Side-chain substitutions in a nanobody directed at a KTSC domain-containing protein

The target was a KTSC domain-containing protein from Bacillaceae, represented by the sequence: MAFDKEEKINENAAVLNEKIIYDGLEMKVIAVYNNSVAAEFLEFPVKGREADFPYSRTAVNHKNYKRTHEILEETN

The starting binder was a nanobody (VHH) with the sequence: EVQLVESGGGLVQPGRSLTLSCAASGFTGSILTTGWYRQAPGKQRELVAAIAVDLTDYADSVKGRFTISRDNAKNSIYLQMNSLRPEDTALYYCAAHFEDAPRYYWGQGTQVTVSS

In silico complex, binder last:
Amino acid sequence: MAFDKEEKINENAAVLNEKIIYDGLEMKVIAVYNNSVAAEFLEFPVKGREADFPYSRTAVNHKNYKRTHEILEETN
Amino acid sequence: EVQLVESGGGLVQPGRSLTLSCAASGFTGSILTTGWYRQAPGKQRELVAAIAVDLTDYADSVKGRFTISRDNAKNSIYLQMNSLRPEDTALYYCAAHFEDAPRYYWGQGTQVTVSS
């Protein structure tokens, strides 16, 4: 992107199939809701944190992840 | 203070049913992801059933016999266990990831023993 303008970064919602970073962990968005996404860990089990994240999927509030804007897979 | 309290465990004969309950309290926001896990002696804890918002998942060994559900008004999660087998014997845990929490929280477990 060659332009740069003053704008507030507003990462309220990632989009379907986007890679996001939650607590330093890479996930793929599988559903988008008003206040959160459901996402799936790209690497599971989460080594060293198995008790923190015992399931391959979890919901994450839009305020608690960082968007990468990388689309990993297109799903119909 | 977040608390998850399981109940409904017990000793039952093979082929019978039990309903486990998990009451959640002390949190703000919503329970977005929750599930039941079990651990038999000498084995690793394994997923039994989970709900991630509106997506459900079951371990292959319990499909068709167990049903996870939730009652948002009571902040409760349930596991209906039908056609119980001796190999279902385990300590059953409720776990949940609340909307603003940094990780899953765990209950202390309820024992299910299936034996003649």

The site comprised target strand residues, including Tyr22, Thr58 and Ala59, together with loop residues, notably Tyr33 and the stretch from Ala51 to Tyr55. Both chains are numbered sequentially, without an antibody numbering scheme. All structures and binding outcomes were computed predictions, not measurements. Each variant was made from and compared with the best design so far, termed the parent.

The first substitution, V53I, lengthened a CDR2 valine that lay against target Tyr33. Owing to this change, the modelled complex strengthened, and the variant became the parent. Ile53 kept the tyrosine contact and also reached target Ala59, suggesting that its extra carbon covered additional nonpolar surface.

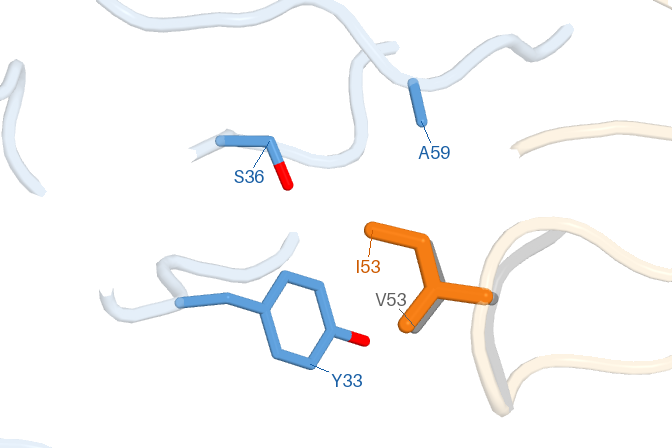
V53I beside target Tyr33, Ser36 and Ala59, with the old side chain in gray, the new one in orange and target residues in blue. Each close-up shows one of several predicted models, with close polar atoms joined by dashes; a bond that most other predictions lack is treated as absent in the text.

T33I and D54V were introduced together. Binder Thr33, in CDR1, had rested on target Thr58 and hydrogen-bonded to it and to the Ala59 backbone, while binder Asp54 had bonded to target Tyr33. The pair appeared to harm predicted binding severely. No reliable pose emerged; lost hydrogen bonds were a plausible cause, but the two effects could not be separated.

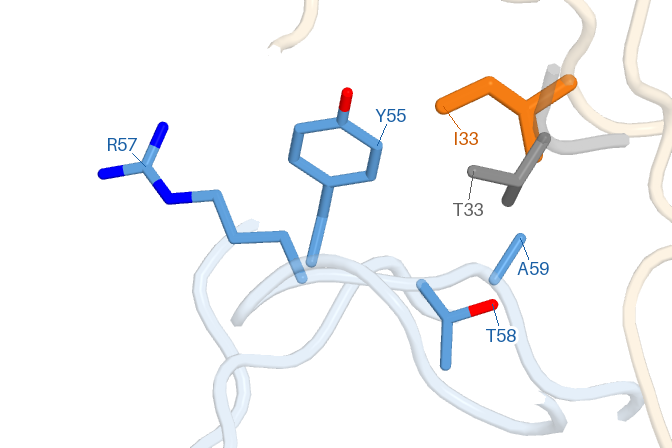
T33I beside target Tyr55, Arg57, Thr58 and Ala59.

Y104N replaced a CDR3 tyrosine that covered target Asp52, Phe53 and Pro54 and bonded to the backbones of Asp52 and Arg57. Relative to the parent, predicted affinity was greatly lowered. The binder could not be placed with confidence, suggesting that this parent depended on the ring to hold the target loop.

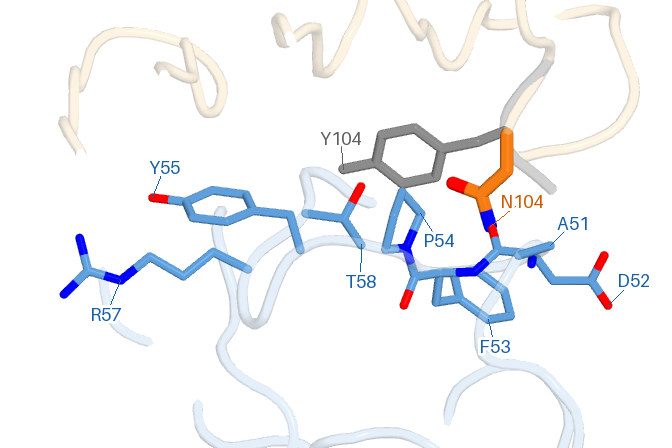
Y104N, superimposed on the parent's pose, beside target Ala51 to Tyr55.

H97E altered a CDR3 histidine that hydrogen-bonded to target Tyr22 and Thr58 and also touched Phe53. Under this substitution, computed affinity fell sharply. No dependable pose remained, perhaps because a flexible carboxylate could replace neither the ring's packing nor its ability to donate a hydrogen bond.

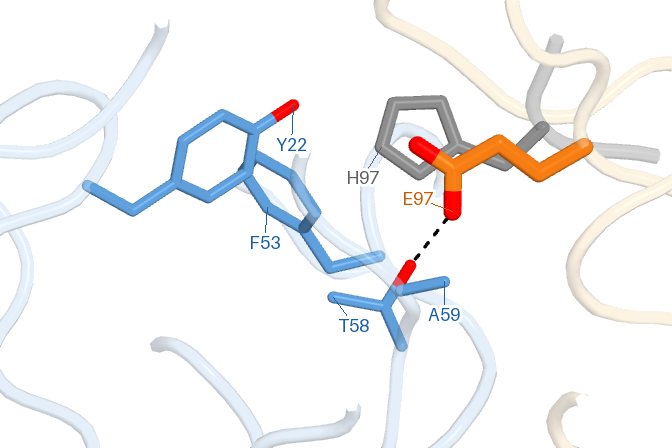
H97E beside target Tyr22, Phe53, Thr58 and Ala59.

Y104T put threonine in place of the tyrosine lying across target Asp52 to Pro54. The modelled complex weakened greatly as a result. Its geometry was uncertain, and the short, branched side chain probably could not supply the loop contacts this parent relied on.

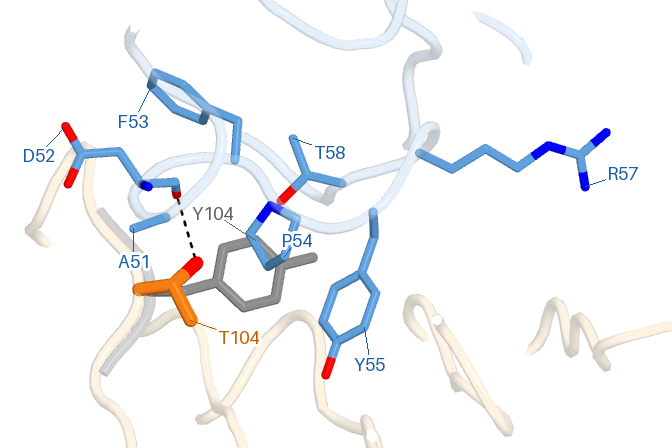
Y104T beside target Ala51 to Tyr55.

T33V exchanged a hydroxyl for a methyl group in the binder threonine bonded to target Thr58 and Ala59. It seemed to impair predicted binding. Val33 lay against target Tyr55 and Thr58 but formed neither bond. Binder His97 also lost target Tyr22, and binder Asp100 lost a salt bridge to target Lys63. Since valine and threonine are similar in shape, the hydroxyl was the likely requirement.

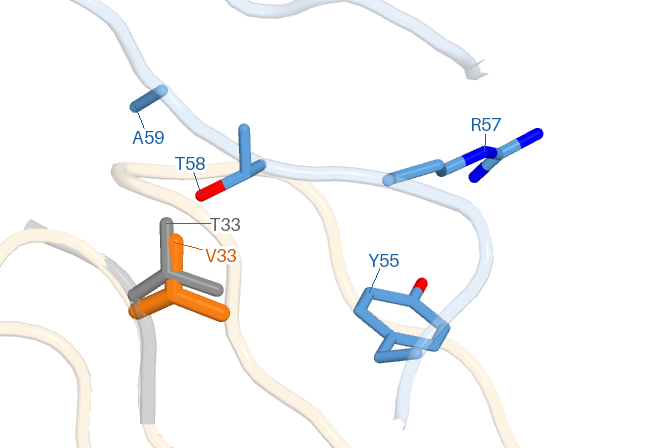
T33V beside target Tyr55, Arg57, Thr58 and Ala59.

I53W and L55M changed two CDR2 residues, the isoleucine touching target Tyr33 and Ala59 and the leucine touching target Ile30. Compared with the parent, expected affinity was much lower. Crowding by tryptophan was possible, but no trustworthy pose was available to assign the loss to either substitution.

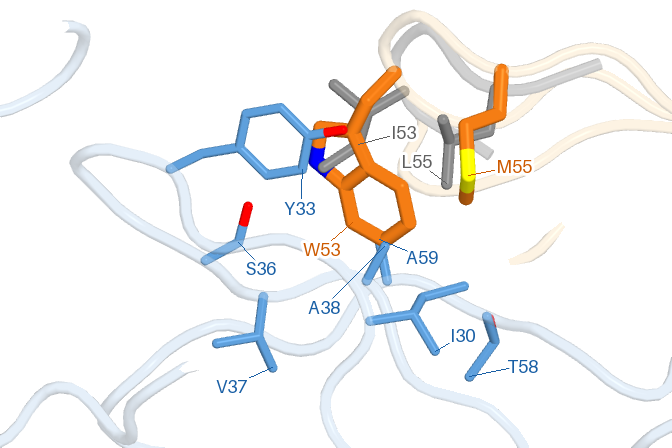
I53W and L55M, superimposed on the parent's pose, near target Ile30, Tyr33 and Ala59.

T33Y placed an aromatic ring where threonine had bonded to target Thr58 and Ala59. With it, predicted affinity dropped steeply, and no convincing pose was found. Tyrosine retains a hydroxyl, but probably carried it too far from the backbone, on a ring too bulky for this close approach to the strand.

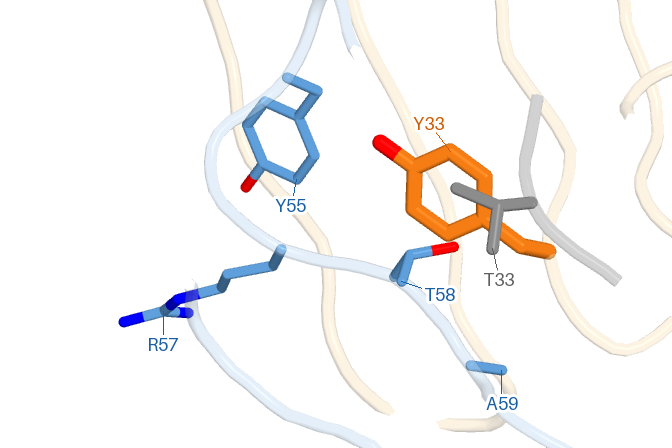
T33Y beside target Tyr55, Arg57, Thr58 and Ala59.

I53W alone enlarged the residue contacting target Tyr33 and Ala59. Owing to this substitution, the computed complex weakened greatly and had no well-defined arrangement. Tryptophan was therefore disruptive without L55M, presumably because its indole ring exceeded the available space.

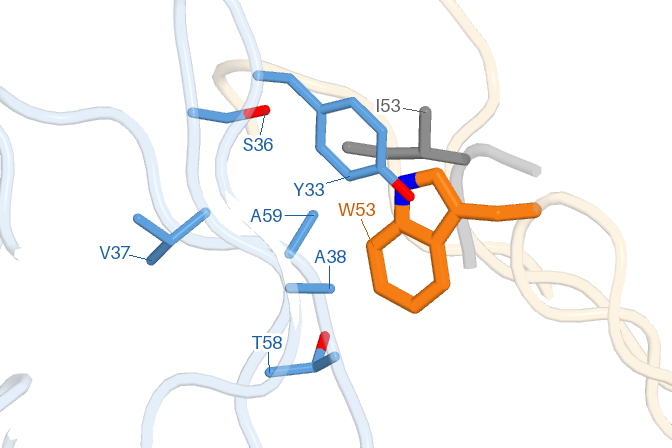
I53W beside target Tyr33, Ser36 and Ala59.

A52V and E99D were combined. Binder Ala52 had only grazed target Tyr33, whereas binder Glu99 had hydrogen-bonded to target Asn61. The pair appeared to help predicted binding, and both were carried forward. Val52 nestled against target Ala38, Tyr55, Arg57, Thr58 and Ala59, while Asp99 scarcely reached Asn61. The added packing offered the likelier explanation, although neither substitution was tested alone.

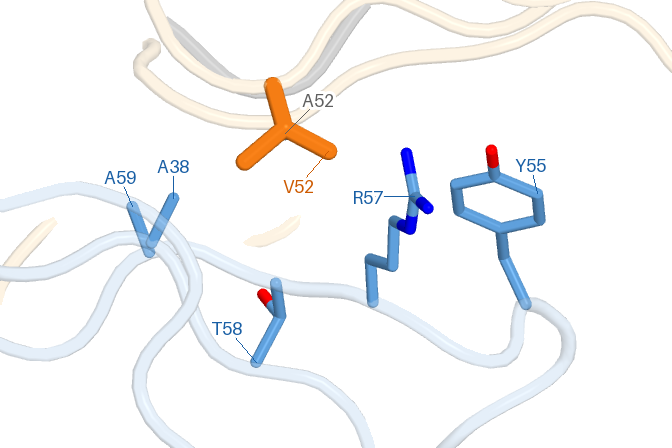
A52V among target Ala38, Tyr55, Arg57, Thr58 and Ala59.

H97E was repeated in this new parent, where the histidine still packed against and bonded to target Tyr22 and Thr58. Predicted affinity was lowered greatly. Glu97 kept only a bond to Thr58, while binder Thr33 lost its hold on that residue and binder Asp100 lost its salt bridge. The histidine thus seemed to support neighboring contacts as well as its own.

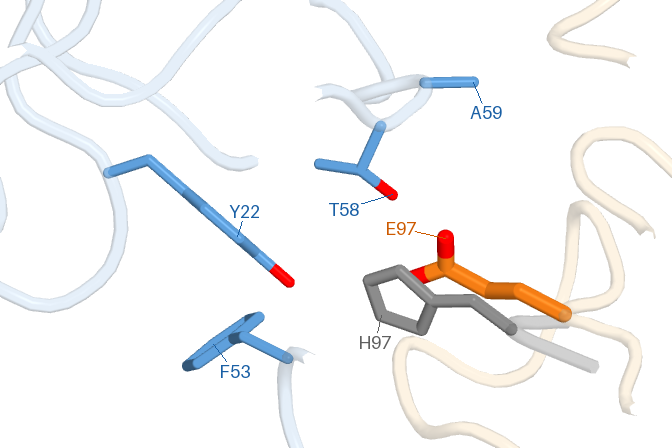
H97E near target Tyr22, Phe53, Thr58 and Ala59.

D54S removed the charge from a binder residue that touched and hydrogen-bonded to target Tyr33. Under this substitution, computed affinity hardly moved, and the parent was retained. Ser54 made both contacts, implying that a small polar group sufficed.

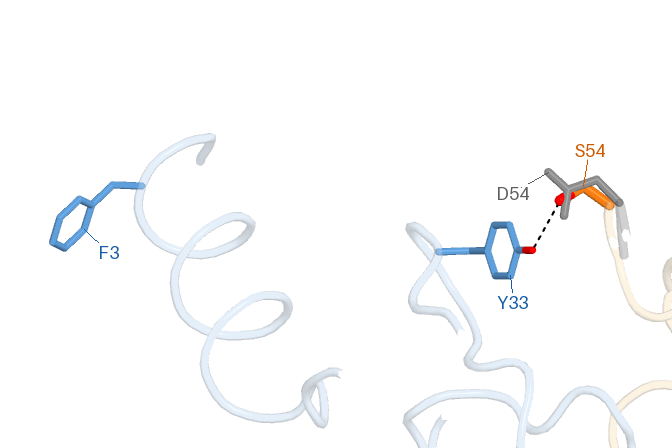
D54S beside target Phe3 and Tyr33.

I53V restored the original valine in place of the isoleucine contacting target Tyr33 and Ala59. The modelled complex stayed about as strong as before, and Ile53 was kept. Valine touched only Tyr33; the missing Ala59 contact may have mattered less now that binder Val52 also covered that residue.

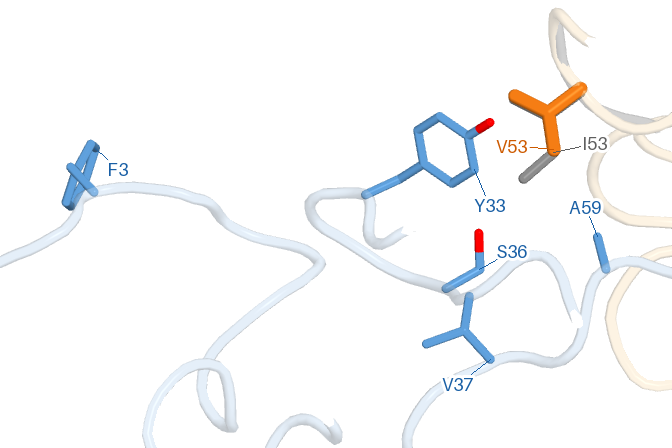
I53V beside target Tyr33, Ser36 and Ala59.

H97M substituted a flexible, nonpolar chain for the ring bonded to target Tyr22 and Thr58. It seemed to hurt predicted binding. Met97 merely brushed target Thr58 and Ala59. The binder also lost the packing of Thr33, the salt bridge of Asp100 and a backbone bond from Ala101 to target Tyr22. As with glutamate, the result pointed to a need for a compact, polar ring.

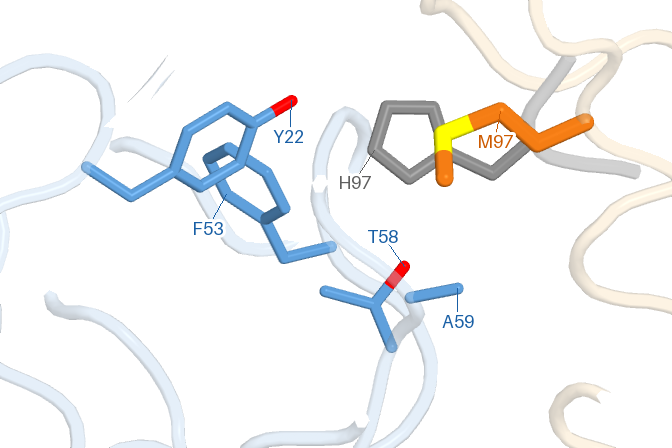
H97M beside target Tyr22, Phe53, Thr58 and Ala59.

Y104N was revisited in the parent carrying Val52 and Asp99, where the tyrosine still spanned target Asp52 to Pro54. Relative to that parent, predicted affinity was raised, and the substitution was adopted. Asn104 bonded to the backbone of target Ala51 and lay against Asp52 and Pro54. Binder His97 gave up target Thr58 and its packing against Tyr22, instead touching Phe53 and bonding to the Asp52 backbone. The backbone of binder Asp99 gained a bond to target Tyr22. Because Y104N had earlier been strongly unfavorable, A52V, E99D or both apparently permitted this rearrangement, though the contacts did not reveal how.

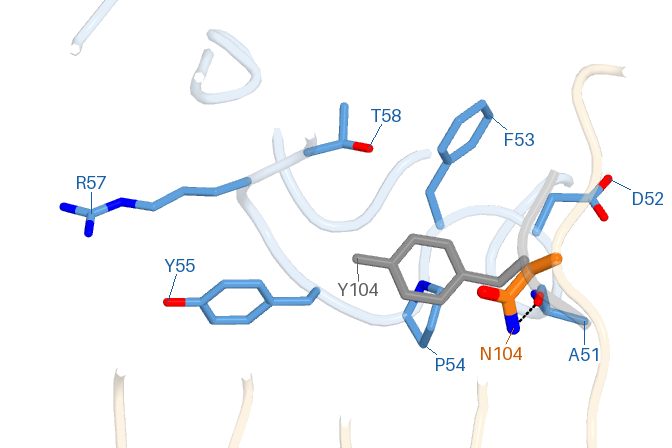
Y104N beside target Ala51 to Tyr55.

D57N neutralized the CDR2 aspartate that rested on and hydrogen-bonded to target Tyr55. Under this change, expected affinity fell sharply, and the binder had no reliable placement. The two side chains are similar in size, so the carboxylate probably mattered as a stronger acceptor for the tyrosine hydroxyl.

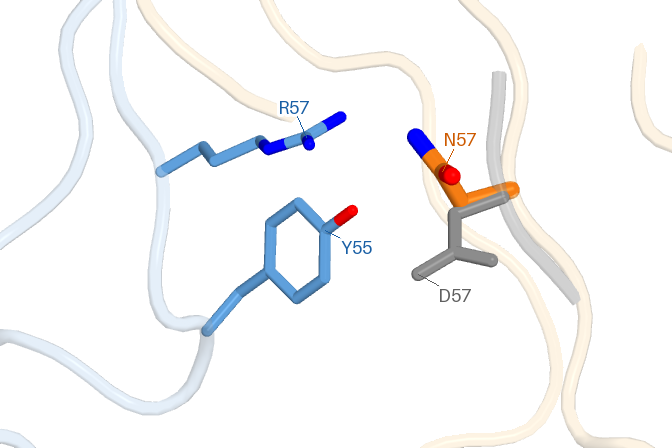
D57N, superimposed on the parent's pose, beside target Tyr55 and Arg57.

I53H and N104Y replaced the isoleucine touching target Tyr33 and Ala59 and the asparagine bonded to target Ala51. Together they greatly weakened the modelled complex. His53 kept target Tyr33 and bonded to Ser36, but lost Ala59. Tyr104 resumed its former loop contacts, and binder His97 and Asp99 largely returned to their earlier partners. Undoing the CDR3 rearrangement probably explained part of the loss, and a polar ring at position 53 may have added to it, although I53H was not tested alone.

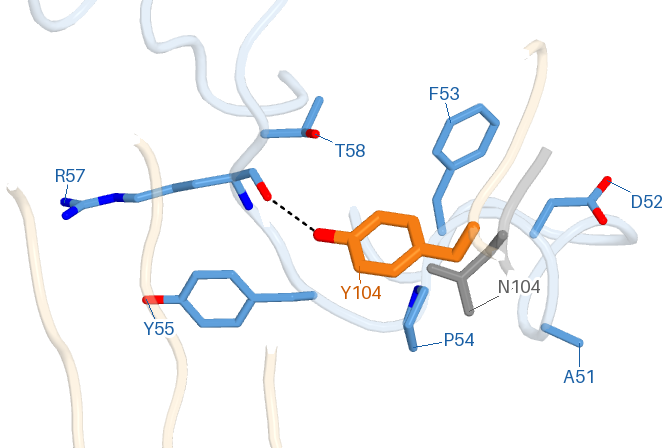
N104Y beside target Ala51 to Tyr55.

The best design overall carried A52V, V53I, E99D and Y104N. It was predicted to bind far better than the starting nanobody, with a confidently modelled interface.

Its sequence was: EVQLVESGGGLVQPGRSLTLSCAASGFTGSILTTGWYRQAPGKQRELVAAIVIDLTDYADSVKGRFTISRDNAKNSIYLQMNSLRPEDTALYYCAAHFDDAPRNYWGQGTQVTVSS

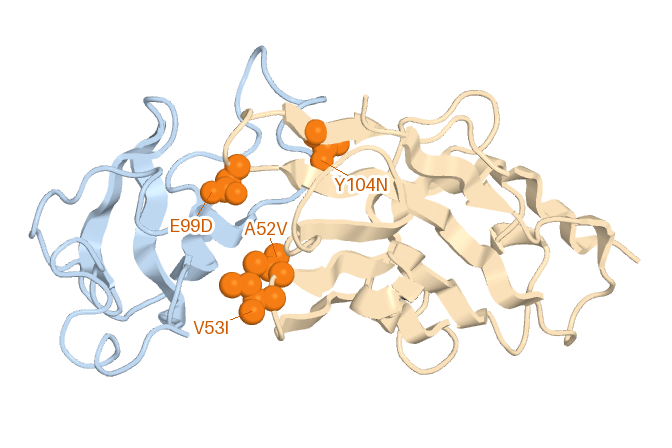
The final complex, with the target in pale blue, the binder in pale orange and side chains differing from the start as orange spheres.

Taken together, the predictions favored three specific polar residues on the binder: Thr33 against target Thr58 and Ala59, Asp57 against target Tyr55, and His97 against target Tyr22 and the nearby loop. Alongside these, they favored modest aliphatic side chains at binder positions 52 and 53 to cover the surface around target Ala59, while position 54 accepted either aspartate or serine as a partner for target Tyr33. Framework residues Tyr37, Leu47 and Trp106 lay against target Pro54 and Tyr55 but were never varied. At binder position 104, asparagine was preferred only once Val52 and Asp99 were present, with Asp99 then bonding to target Tyr22, Asn61 and Asn64; without that pair, tyrosine fared much better. The predictions argued against nonpolar or bulky replacements for binder Thr33, tryptophan and possibly histidine at position 53, asparagine at 57, and glutamate or methionine at 97.